Antibody Fv design against IscA

The target is the iron-binding protein IscA from Pseudomonadota: MTVKLTESAAHRVASYLQKRGHGVGLRVGVKKTGCSGYAYQLDYADQVEDGDVVFEDRGVKLIVDNSSLPFVDGTEVDFVKDGLNEAFRFRNPNAKGECGCGESFNV

Starting Fv, numbered sequentially along each chain: VH: QVQLVQSGAEVKKPGASVKVSCKASGYTFTRSAIHWVRQAPGQGLEWMGYIFMNNGITSYHQNFKDRVTMTRDTSISTAYMELSRLRSDDTAVYYCARAEFYPDMGLAMDIWGQGTTVTVSS VL: DIVMSQSPSSLSASVGDRVTITCKSSQSLLKYFNKEYQLAWYQQKPGKSPKLLIYWASERFSGVPDRFSGSGSGTDFTLTISSLQPEDFATYYCQQLKGSFTFGQGTKLEIK

Predicted structure:
């Protein structure tokens, strides 16, 4: 499994897609940062496109473009409270002590 | 010196399999992907797939996914491509090519092996 | 698959000429979370392995002479050689890097 969801993240994604009324799953990717690394990215996907790889965890489709697979490999997506904020967080237990964790999501 | 050195030429009969090796040196093997690309005589380049060196995850082009297996052995910094059920139109030069993740070049293939000629004939 | 169409299939030109090779994709090569176009250009001389020239549609790879430049956006991309040299006789390939990594069919450049 290249990318995984915690139970909390899977529940959050499923709940959001239900409220949204459309969408096929969660897109996971990266974008370059100025710190010589990458920030993990999430968005809700309405469709699978040519060049996407699709897998499923905890009933949620995870959609990754083929060129992003090496960058997102081994990542676990969590949904956590941090004080008053609720946010997706990324963990990669196989990451080698690199640039700080990337996180974000499109609202 | 960064380089990829491939195994030697092969002559095969239809229905056989071929396994081409690609030995890497001069860089951190596990922080890269190896693509496999072939070129039939007088023809263009055809992407076959890649393998991620860290954990062995593969992505194959749909035209090859039923016949190709890409593997690696990180202890000897070597990638392998095996193509089964060979046909005469599999006659080509087979290249391995590196894509580094750092710096990000979109998995562009910056270092190429010398190529391995595979001839499939009755 | 994203189809990559190059034109022309071949051309002849003289040393010093400006040469333009085009590449069209069947869909946008903009990667979902990025602003870079997922397109690379390669040079291949007879009997040799390909060499990377351009990545991200316009970024020159290390060691590539500055007479080589890439441009374009969306689905339309060009490789330009501003002043053709004798060593530029080769076949040139574009490649999309968004998904299945398909190549264009190639453009053979012959130097008169």
């Amino acid at each position: 499994m290249t990318v995984k969801l915690t139970e909390s993240a899977a529940h959050r994604v499923a709940s959001y897609l239900q409220k949204r009324g459309h969408g096929v799953g969660l897109r996971v990717g990266v974008k370059k940062t100025g710190c010589s690394g990458y920030a993990y990215q999430l968005d809700y996907a309405d469709q699978v496109e040519d060049g996407d790889v699709v897998f499923e965890d905890r009933g949620v489709k995870l959609i990754v473009d083929n060129s992003s697979l090496p960058f997102v490999d081994g990542t676990e997506v969590d949904f956590v409270k941090d004080g008053l904020n609720e946010a997706f967080r990324f963990r990669n237990p196989n990451a080698k002590g690199e640039c700080g964790c990337g996180e974000s999501f499109n609202v | 010196q960064v380089q990829l050195v491939q195994s030697g030429a092969e002559v095969k009969k239809p229905g056989a399999s071929v396994k081409v090796s690609c030995k890497a040196s001069g860089y951190t093997f596990t922080r890269s992907a190896i693509h496999w690309v072939r070129q039939a005589p007088g023809q263009g380049l055809e992407w076959m797939g890649y393998i991620f060196m860290n954990n062995g995850i593969t992505s194959y082009h749909q035209n090859f996914k039923d016949r190709v297996t890409m593997t690696r052995d990180t202890s000897i910094s070597t990638a392998y491509m095996e193509l089964s059920r060979l046909r005469s139109d599999d006659t080509a030069v087979y290249y391995c090519a590196r894509a580094e993740f750092y710096p990000d070049m979109g998995l562009a293939m910056d270092i190429w092996g010398q190529g391995t000629t595979v001839t499939v004939s009755s | 698959d994203i189809v990559m169409s190059q034109s022309p299939s071949s051309l002849s030109a003289s040393v010093g000429d400006r040469v333009t090779i085009t590449c069209k994709s069947s869909q946008s090569l903009l990667k979902y979370f990025n602003k870079e176009y997922q397109l690379a250009w390669y040079q291949q001389k007879p009997g040799k392995s390909p060499k990377l020239l351009i990545y991200w549609a316009s970024e020159r790879f290390s060691g590539v002479p500055d007479r080589f430049s890439g441009s374009g956006s969306g689905t339309d991309f060009t490789l330009t050689i501003s002043s053709l040299q004798p060593e530029d006789f080769a076949t040139y390939y574009c490649q999309q890097l968004k998904g299945s990594f398909t190549f264009g069919q190639g453009t053979k450049l012959e130097i008169k």

All structures and binding effects described here are computed, and none is measured.

The first candidate carries VL p.Asn34Glu in CDR-L1, where the asparagine rests against target Lys31. Computed binding is essentially unchanged, so the starting design remains the baseline. The glutamate still meets target Lys31 and adds a hydrogen bond to the backbone of target Lys32. An acid suits these lysines in principle, but the cost of shedding its water may cancel the benefit.

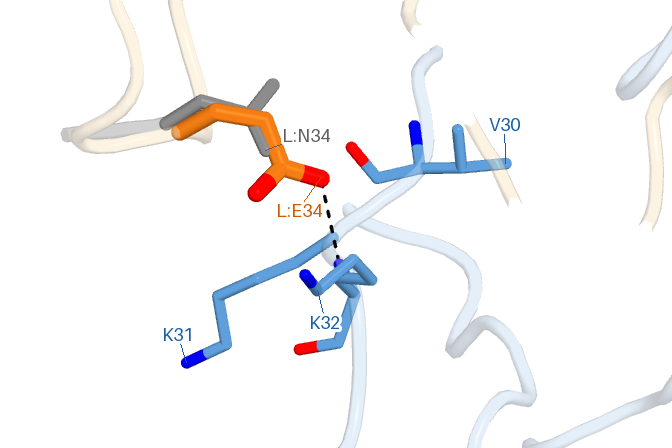
VL p.Asn34Glu, with the old side chain gray, the new one orange, and target Val30, Lys31 and Lys32 blue. The close-ups each come from a single predicted structure, whose polar contacts are dashed; the text goes by what most predictions agree on, which may be fewer bonds.

The next candidate repeats VL p.Asn34Glu and adds VH p.Ile57Tyr in CDR-H2, where the isoleucine touches target Thr2. It is predicted to bind better, and both swaps enter the baseline. The tyrosine lies against target Val53 and Leu69, while VL Glu34 only grazes target Ser67. Since the glutamate alone makes no difference, the likely source of the gain is the larger ring reaching a hydrophobic patch.

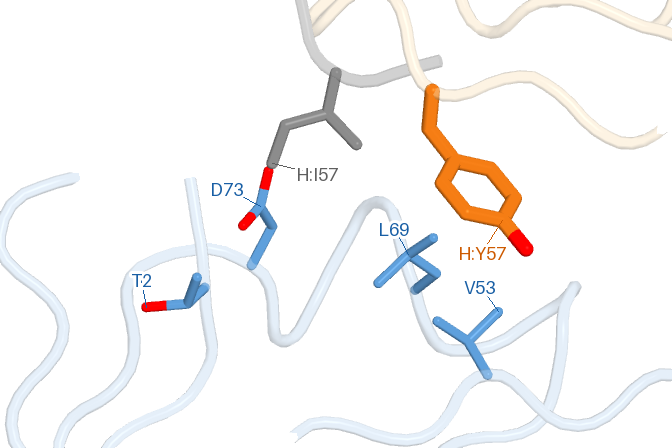
VH p.Ile57Tyr with target Thr2, Val53, Leu69 and Asp73.

VH p.Tyr50Ser and VH p.Asn55Arg come together in CDR-H2. The tyrosine brushes target Asn66, and the asparagine hydrogen-bonds to target Asp73. Computed binding goes down, and neither swap is kept. The arginine forms a salt bridge with target Asp73, but the serine finds no steady partner, and VL Lys31 and VL Lys98 lose their hydrogen bonds to target Asn66. Those losses may outweigh the new charge pair.

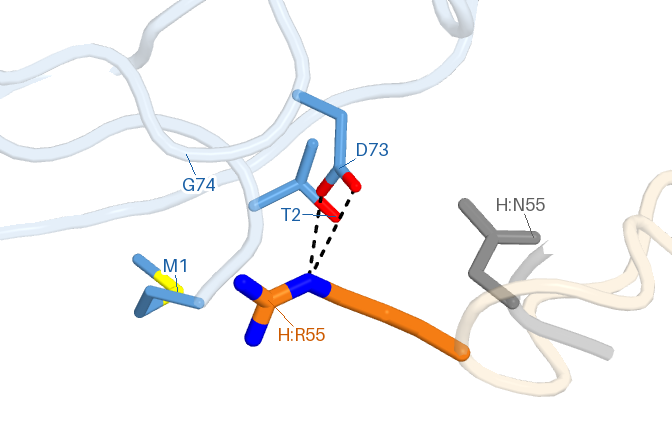
VH p.Asn55Arg with target Met1, Thr2, Asp73 and Gly74.

VH p.Tyr50Arg replaces the same tyrosine near target Asn66, now alongside VL p.Tyr32Phe in CDR-L1. VL Tyr32 lies against target Arg27 and Asp43 and hydrogen-bonds to the latter. The pair is predicted to bind about as well as the baseline, which stays. The arginine hydrogen-bonds to target Asn66, and the phenylalanine keeps target Arg27 while trading Asp43 for Glu49. Gains and losses plausibly balance.

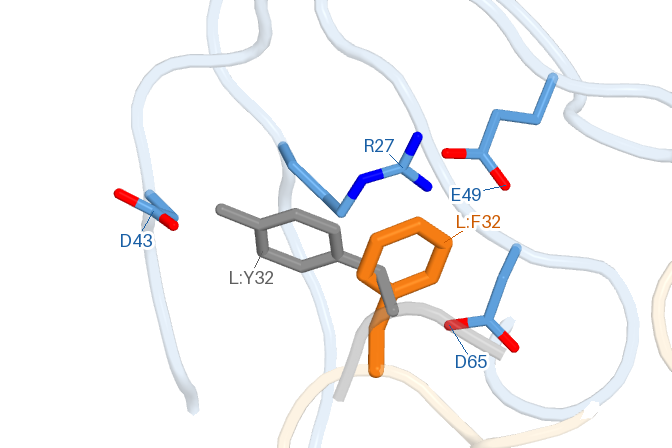
VL p.Tyr32Phe with target Arg27, Asp43, Glu49 and Asp65.

VH p.Phe52Tyr adds a hydroxyl to a CDR-H2 ring that sits on target Leu69 and Pro70. The swap is predicted to destabilize the complex and is dropped. The ring keeps target Pro70 but leaves Leu69, and the hydrogen bonds around target Asn66 rearrange. This nonpolar patch may accommodate a hydroxyl only by shifting neighboring contacts.

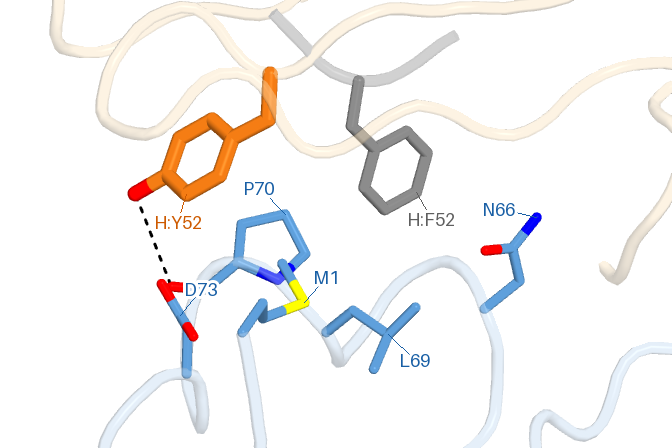
VH p.Phe52Tyr with target Asn66, Leu69, Pro70 and Asp73.

In CDR-L3, VL p.Leu97Val is paired with VL p.Lys98Ile. The leucine has marginal contact with target Asn66, and the lysine's backbone hydrogen-bonds to that residue. Computed binding falls steeply, so the baseline stands. The model cannot place this Fv reliably, leaving no contacts to interpret. Two adjacent beta-branched residues might distort the loop backbone.

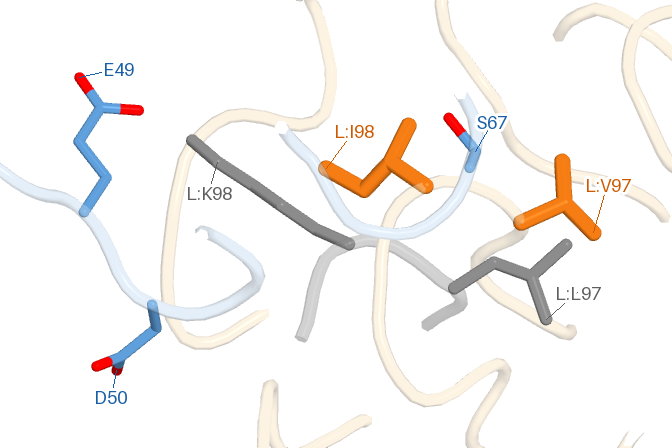
VL p.Leu97Val and VL p.Lys98Ile with target Glu49, Asp50 and Ser67.

VL p.Gly99Arg changes a glycine in the same loop that skims target Asp50, Gly51 and Asn66. By the model, this candidate is far less likely to bind, and it is set aside. Its position on the target is uncertain. Although the nearby acid could attract an arginine, the loop may need glycine's small size or backbone freedom.

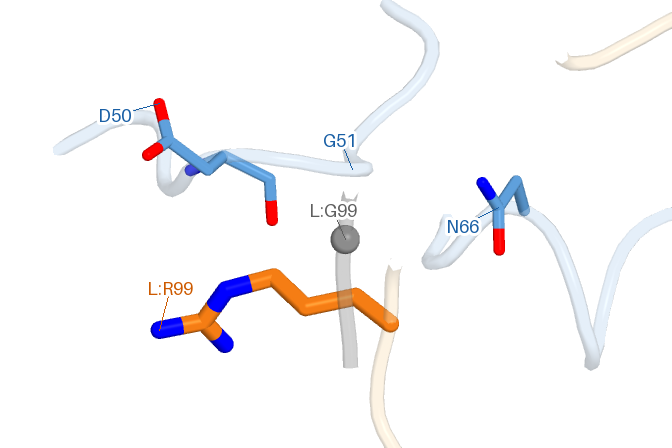
VL p.Gly99Arg with target Asp50, Gly51 and Asn66.

Another candidate combines VL p.Lys98Tyr and VL p.Gly99Gln, replacing the lysine whose backbone bonds to target Asn66 and the glycine beside it. It is predicted to bind much worse and is not kept. No dependable complex emerges. Crowding at the glycine site would fit both this result and the arginine's, though losing the lysine may also contribute.

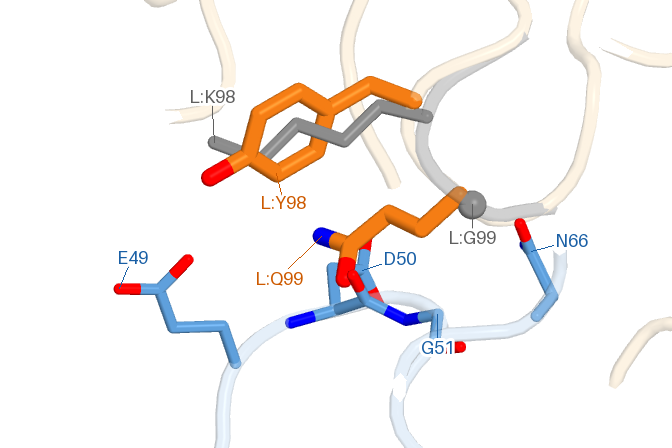
VL p.Lys98Tyr and VL p.Gly99Gln, overlaid on the baseline pose, with target Glu49, Asp50, Gly51 and Asn66.

VH p.Leu107Ala shortens a CDR-H3 leucine that leans on target Asn66. Computed binding drops sharply, and the leucine stays. The model settles on no trustworthy arrangement, so the reason is tentative: alanine may leave a gap where the leucine supports the loop against the target.

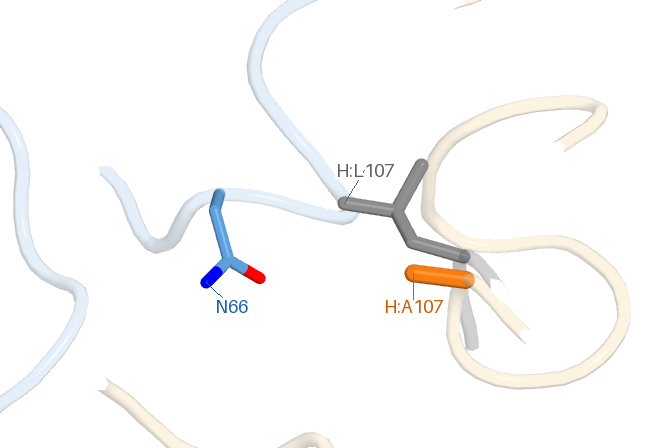
VH p.Leu107Ala, overlaid on the baseline pose, with target Asn66.

Also in CDR-H3, VH p.Phe101Met replaces a ring resting on target Pro70. The swap is predicted to destabilize the complex greatly and is discarded. Methionine touches target Phe71 instead, while VH Tyr57 loses target Val53 and VH Leu107 loses target Asn66. Aromatic faces pack well against proline, and a flexible chain probably holds this alignment less well.

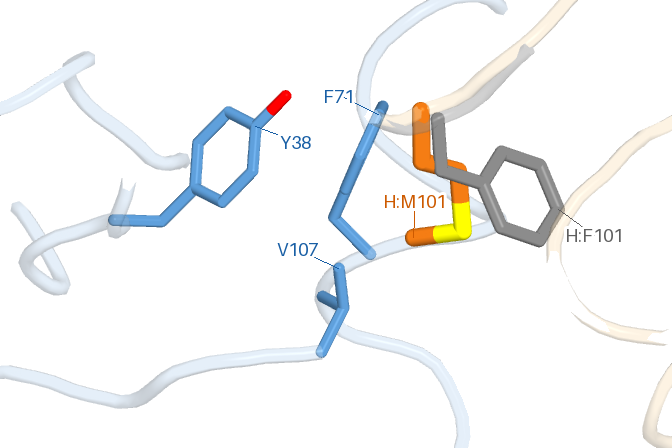
VH p.Phe101Met, with the old binder overlaid on the new pose, near target Tyr38, Phe71 and Val107.

VL p.Lys31Asn alters a CDR-L1 lysine that hydrogen-bonds to target Asn66 and Ser67. Computed binding goes up by a large margin, and this candidate becomes the baseline. The asparagine hydrogen-bonds to target Asp65. Elsewhere, VH Phe52 reaches target Met1, VH Tyr102 bonds to the backbone of target Pro70, and the VH Asp104 backbone bonds to target Tyr38, although VH Tyr57 leaves target Val53 and VH Tyr102 leaves target Tyr38. A short, neutral side chain may let both chains seat more favorably.

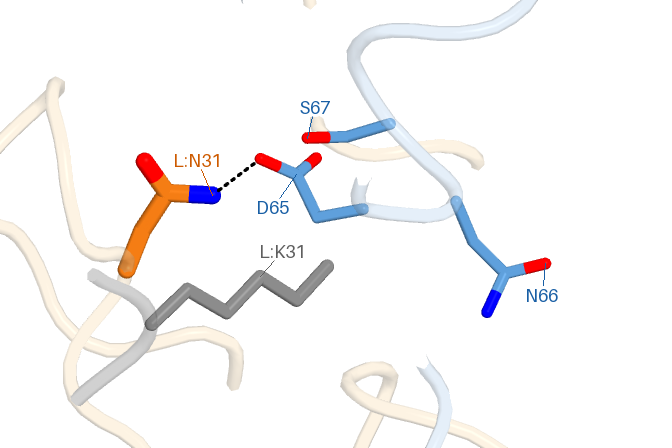
VL p.Lys31Asn with target Asp65, Asn66 and Ser67.

VH p.Tyr102Met is tried with VL p.Glu34Asp. Besides its bond to target Pro70, the tyrosine contacts target Phe71 and Val107. The glutamate now lies along target Lys31 and Lys32, bonding to the latter's backbone and forming a salt bridge with it. The candidate is predicted to bind far worse, and the baseline holds. Methionine meets target Ser36, Tyr38 and Phe71 without the hydrogen bond, and aspartate keeps only target Lys31. Either the missing phenol or the acid's shorter reach could be responsible.

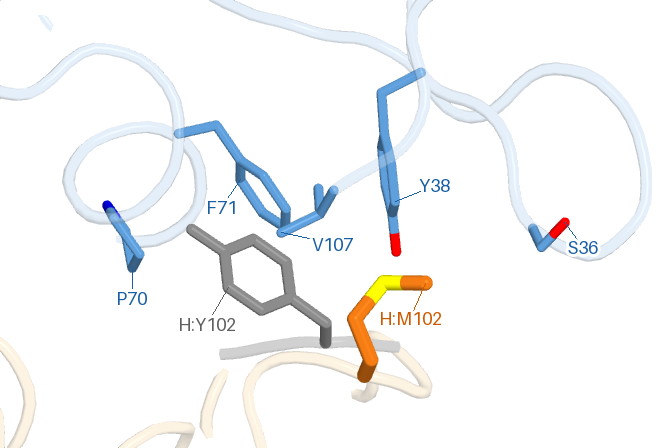
VH p.Tyr102Met with target Ser36, Tyr38, Pro70, Phe71 and Val107.

VH p.Phe52Tyr returns on the current baseline, where the phenylalanine touches target Met1, Leu69 and Pro70. Computed binding goes down, so phenylalanine stays. The tyrosine retains those partners and adds a hydrogen bond to the backbone of target Asn66, but VH Tyr102 loses its bond to target Pro70. In both backgrounds, the hydroxyl seems to disturb contacts nearby.

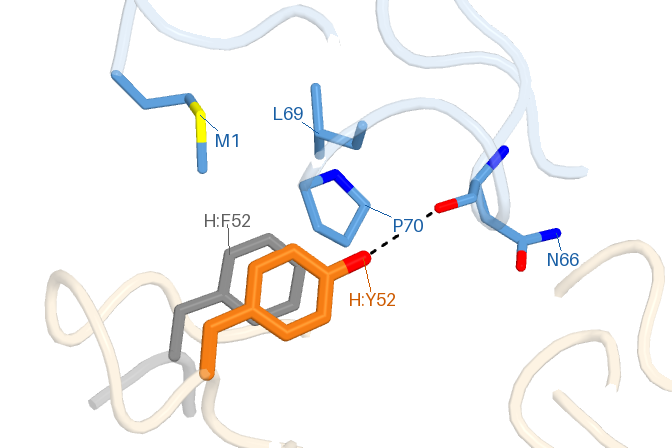
VH p.Phe52Tyr with target Met1, Asn66, Leu69 and Pro70.

The reversion VH p.Tyr57Ile is combined with VH p.Tyr102Arg. The first tyrosine covers target Met1 and Leu69, and the second engages target Pro70, Phe71 and Val107. The model makes this candidate less likely to bind, and it is not carried forward. Isoleucine keeps only target Leu69, arginine hardly reaches target Phe71, and VH Asp104 loses target Tyr38. Reduced aromatic packing is a plausible cause, though the swaps cannot be separated.

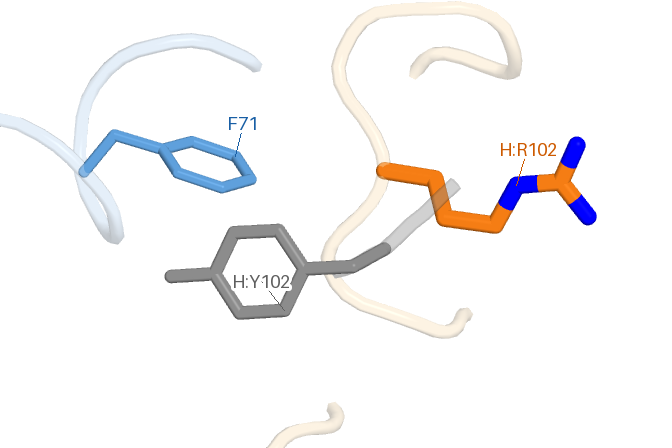
VH p.Tyr102Arg, with the old binder overlaid on the new pose, near target Phe71.

VL p.Asn31Tyr and VL p.Phe33Tyr both fall in CDR-L1. The asparagine bonds to target Asp65, and the phenylalanine lies across the target's strands at Arg27, Val28, Gly29, Gln41, Leu42 and Asp43. The pair is predicted to destabilize the complex severely and is dropped. The modelled placement is too uncertain to explain why, but either site may lack room for a larger side chain.

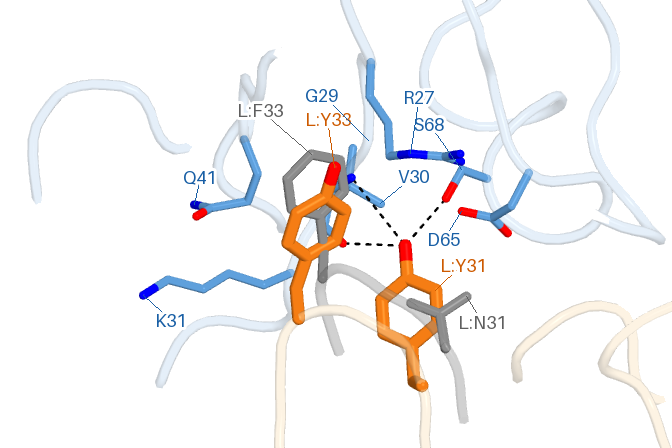
VL p.Asn31Tyr and VL p.Phe33Tyr with target Arg27, Gly29, Gln41, Asp65 and Ser68.

VL p.Tyr32Leu replaces the ring that contacts target Arg27 and hydrogen-bonds to target Asp43. Computed binding falls a long way, and the tyrosine is retained. Leucine touches only target Arg27, and VH Tyr102 loses its hold on target Pro70 and Val107. Phenylalanine is tolerated here in an earlier paired swap, which suggests that the ring matters more than its hydroxyl.

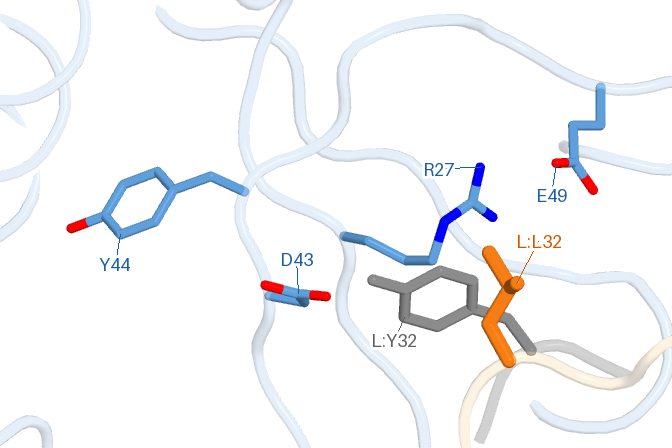
VL p.Tyr32Leu with target Arg27, Asp43, Tyr44 and Glu49.

VH p.Leu107Gln puts an amide in place of the leucine, which now sits against target Asn66 and Ser67. This candidate is predicted to bind much worse, leaving the baseline unchanged. Glutamine makes only glancing contact with target Ser67 and Pro70, and VH Phe52 slips off target Met1 and Leu69. Together with the alanine result, this points to a need for nonpolar bulk.

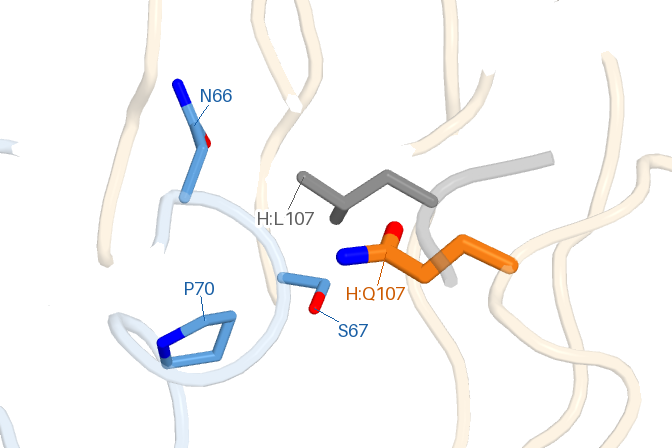
VH p.Leu107Gln with target Asn66, Ser67 and Pro70.

The best design overall carries VH p.Ile57Tyr, VL p.Lys31Asn and VL p.Asn34Glu. It is predicted to bind far better than the starting Fv, and its interface is modelled with confidence.

Final sequence: VH: QVQLVQSGAEVKKPGASVKVSCKASGYTFTRSAIHWVRQAPGQGLEWMGYIFMNNGYTSYHQNFKDRVTMTRDTSISTAYMELSRLRSDDTAVYYCARAEFYPDMGLAMDIWGQGTTVTVSS VL: DIVMSQSPSSLSASVGDRVTITCKSSQSLLNYFEKEYQLAWYQQKPGKSPKLLIYWASERFSGVPDRFSGSGSGTDFTLTISSLQPEDFATYYCQQLKGSFTFGQGTKLEIK

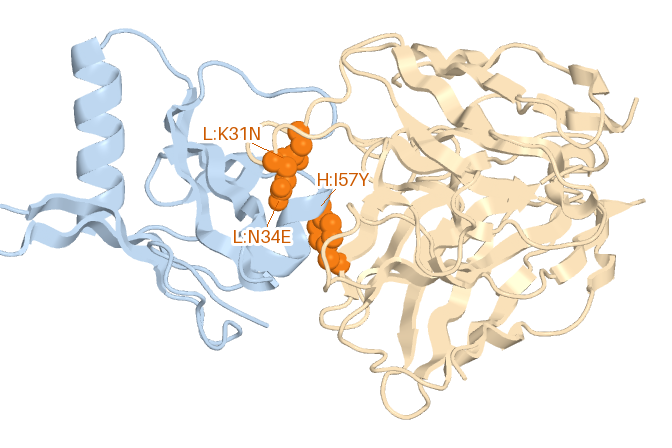
The whole final complex, with the target pale blue, the binder pale orange and the side chains that differ from the start as orange spheres.

The predictions favor aromatic residues around the target's Leu69, Pro70 and Phe71 patch: VH Phe52 and VH Phe101, and probably VH Tyr57 and VH Tyr102. Beside them, VH Leu107 supplies nonpolar bulk against target Asn66 and Ser67. On the target's strands, the favored design places the VL Tyr32 ring against target Arg27 and Asp43, with VL Phe33 lying flat alongside.

Among polar positions, the clearest predicted preference is for the short, neutral VL Asn31 facing target Asp65. VL Glu34 pairs with target Lys32, though it brings no gain alone. VH Asn55 bonds to target Asp73, and VL Lys98 pairs with target Glu49 while its backbone holds target Asn66, but neither is tested singly.

The predictions argue against a bulky replacement for VL Gly99, a hydroxyl on VH Phe52, loss of the ring at VH Phe101 or VL Tyr32, and a small or polar substitute for VH Leu107. They also give little reason to add a hydrogen bond or salt bridge at the expense of neighboring contacts.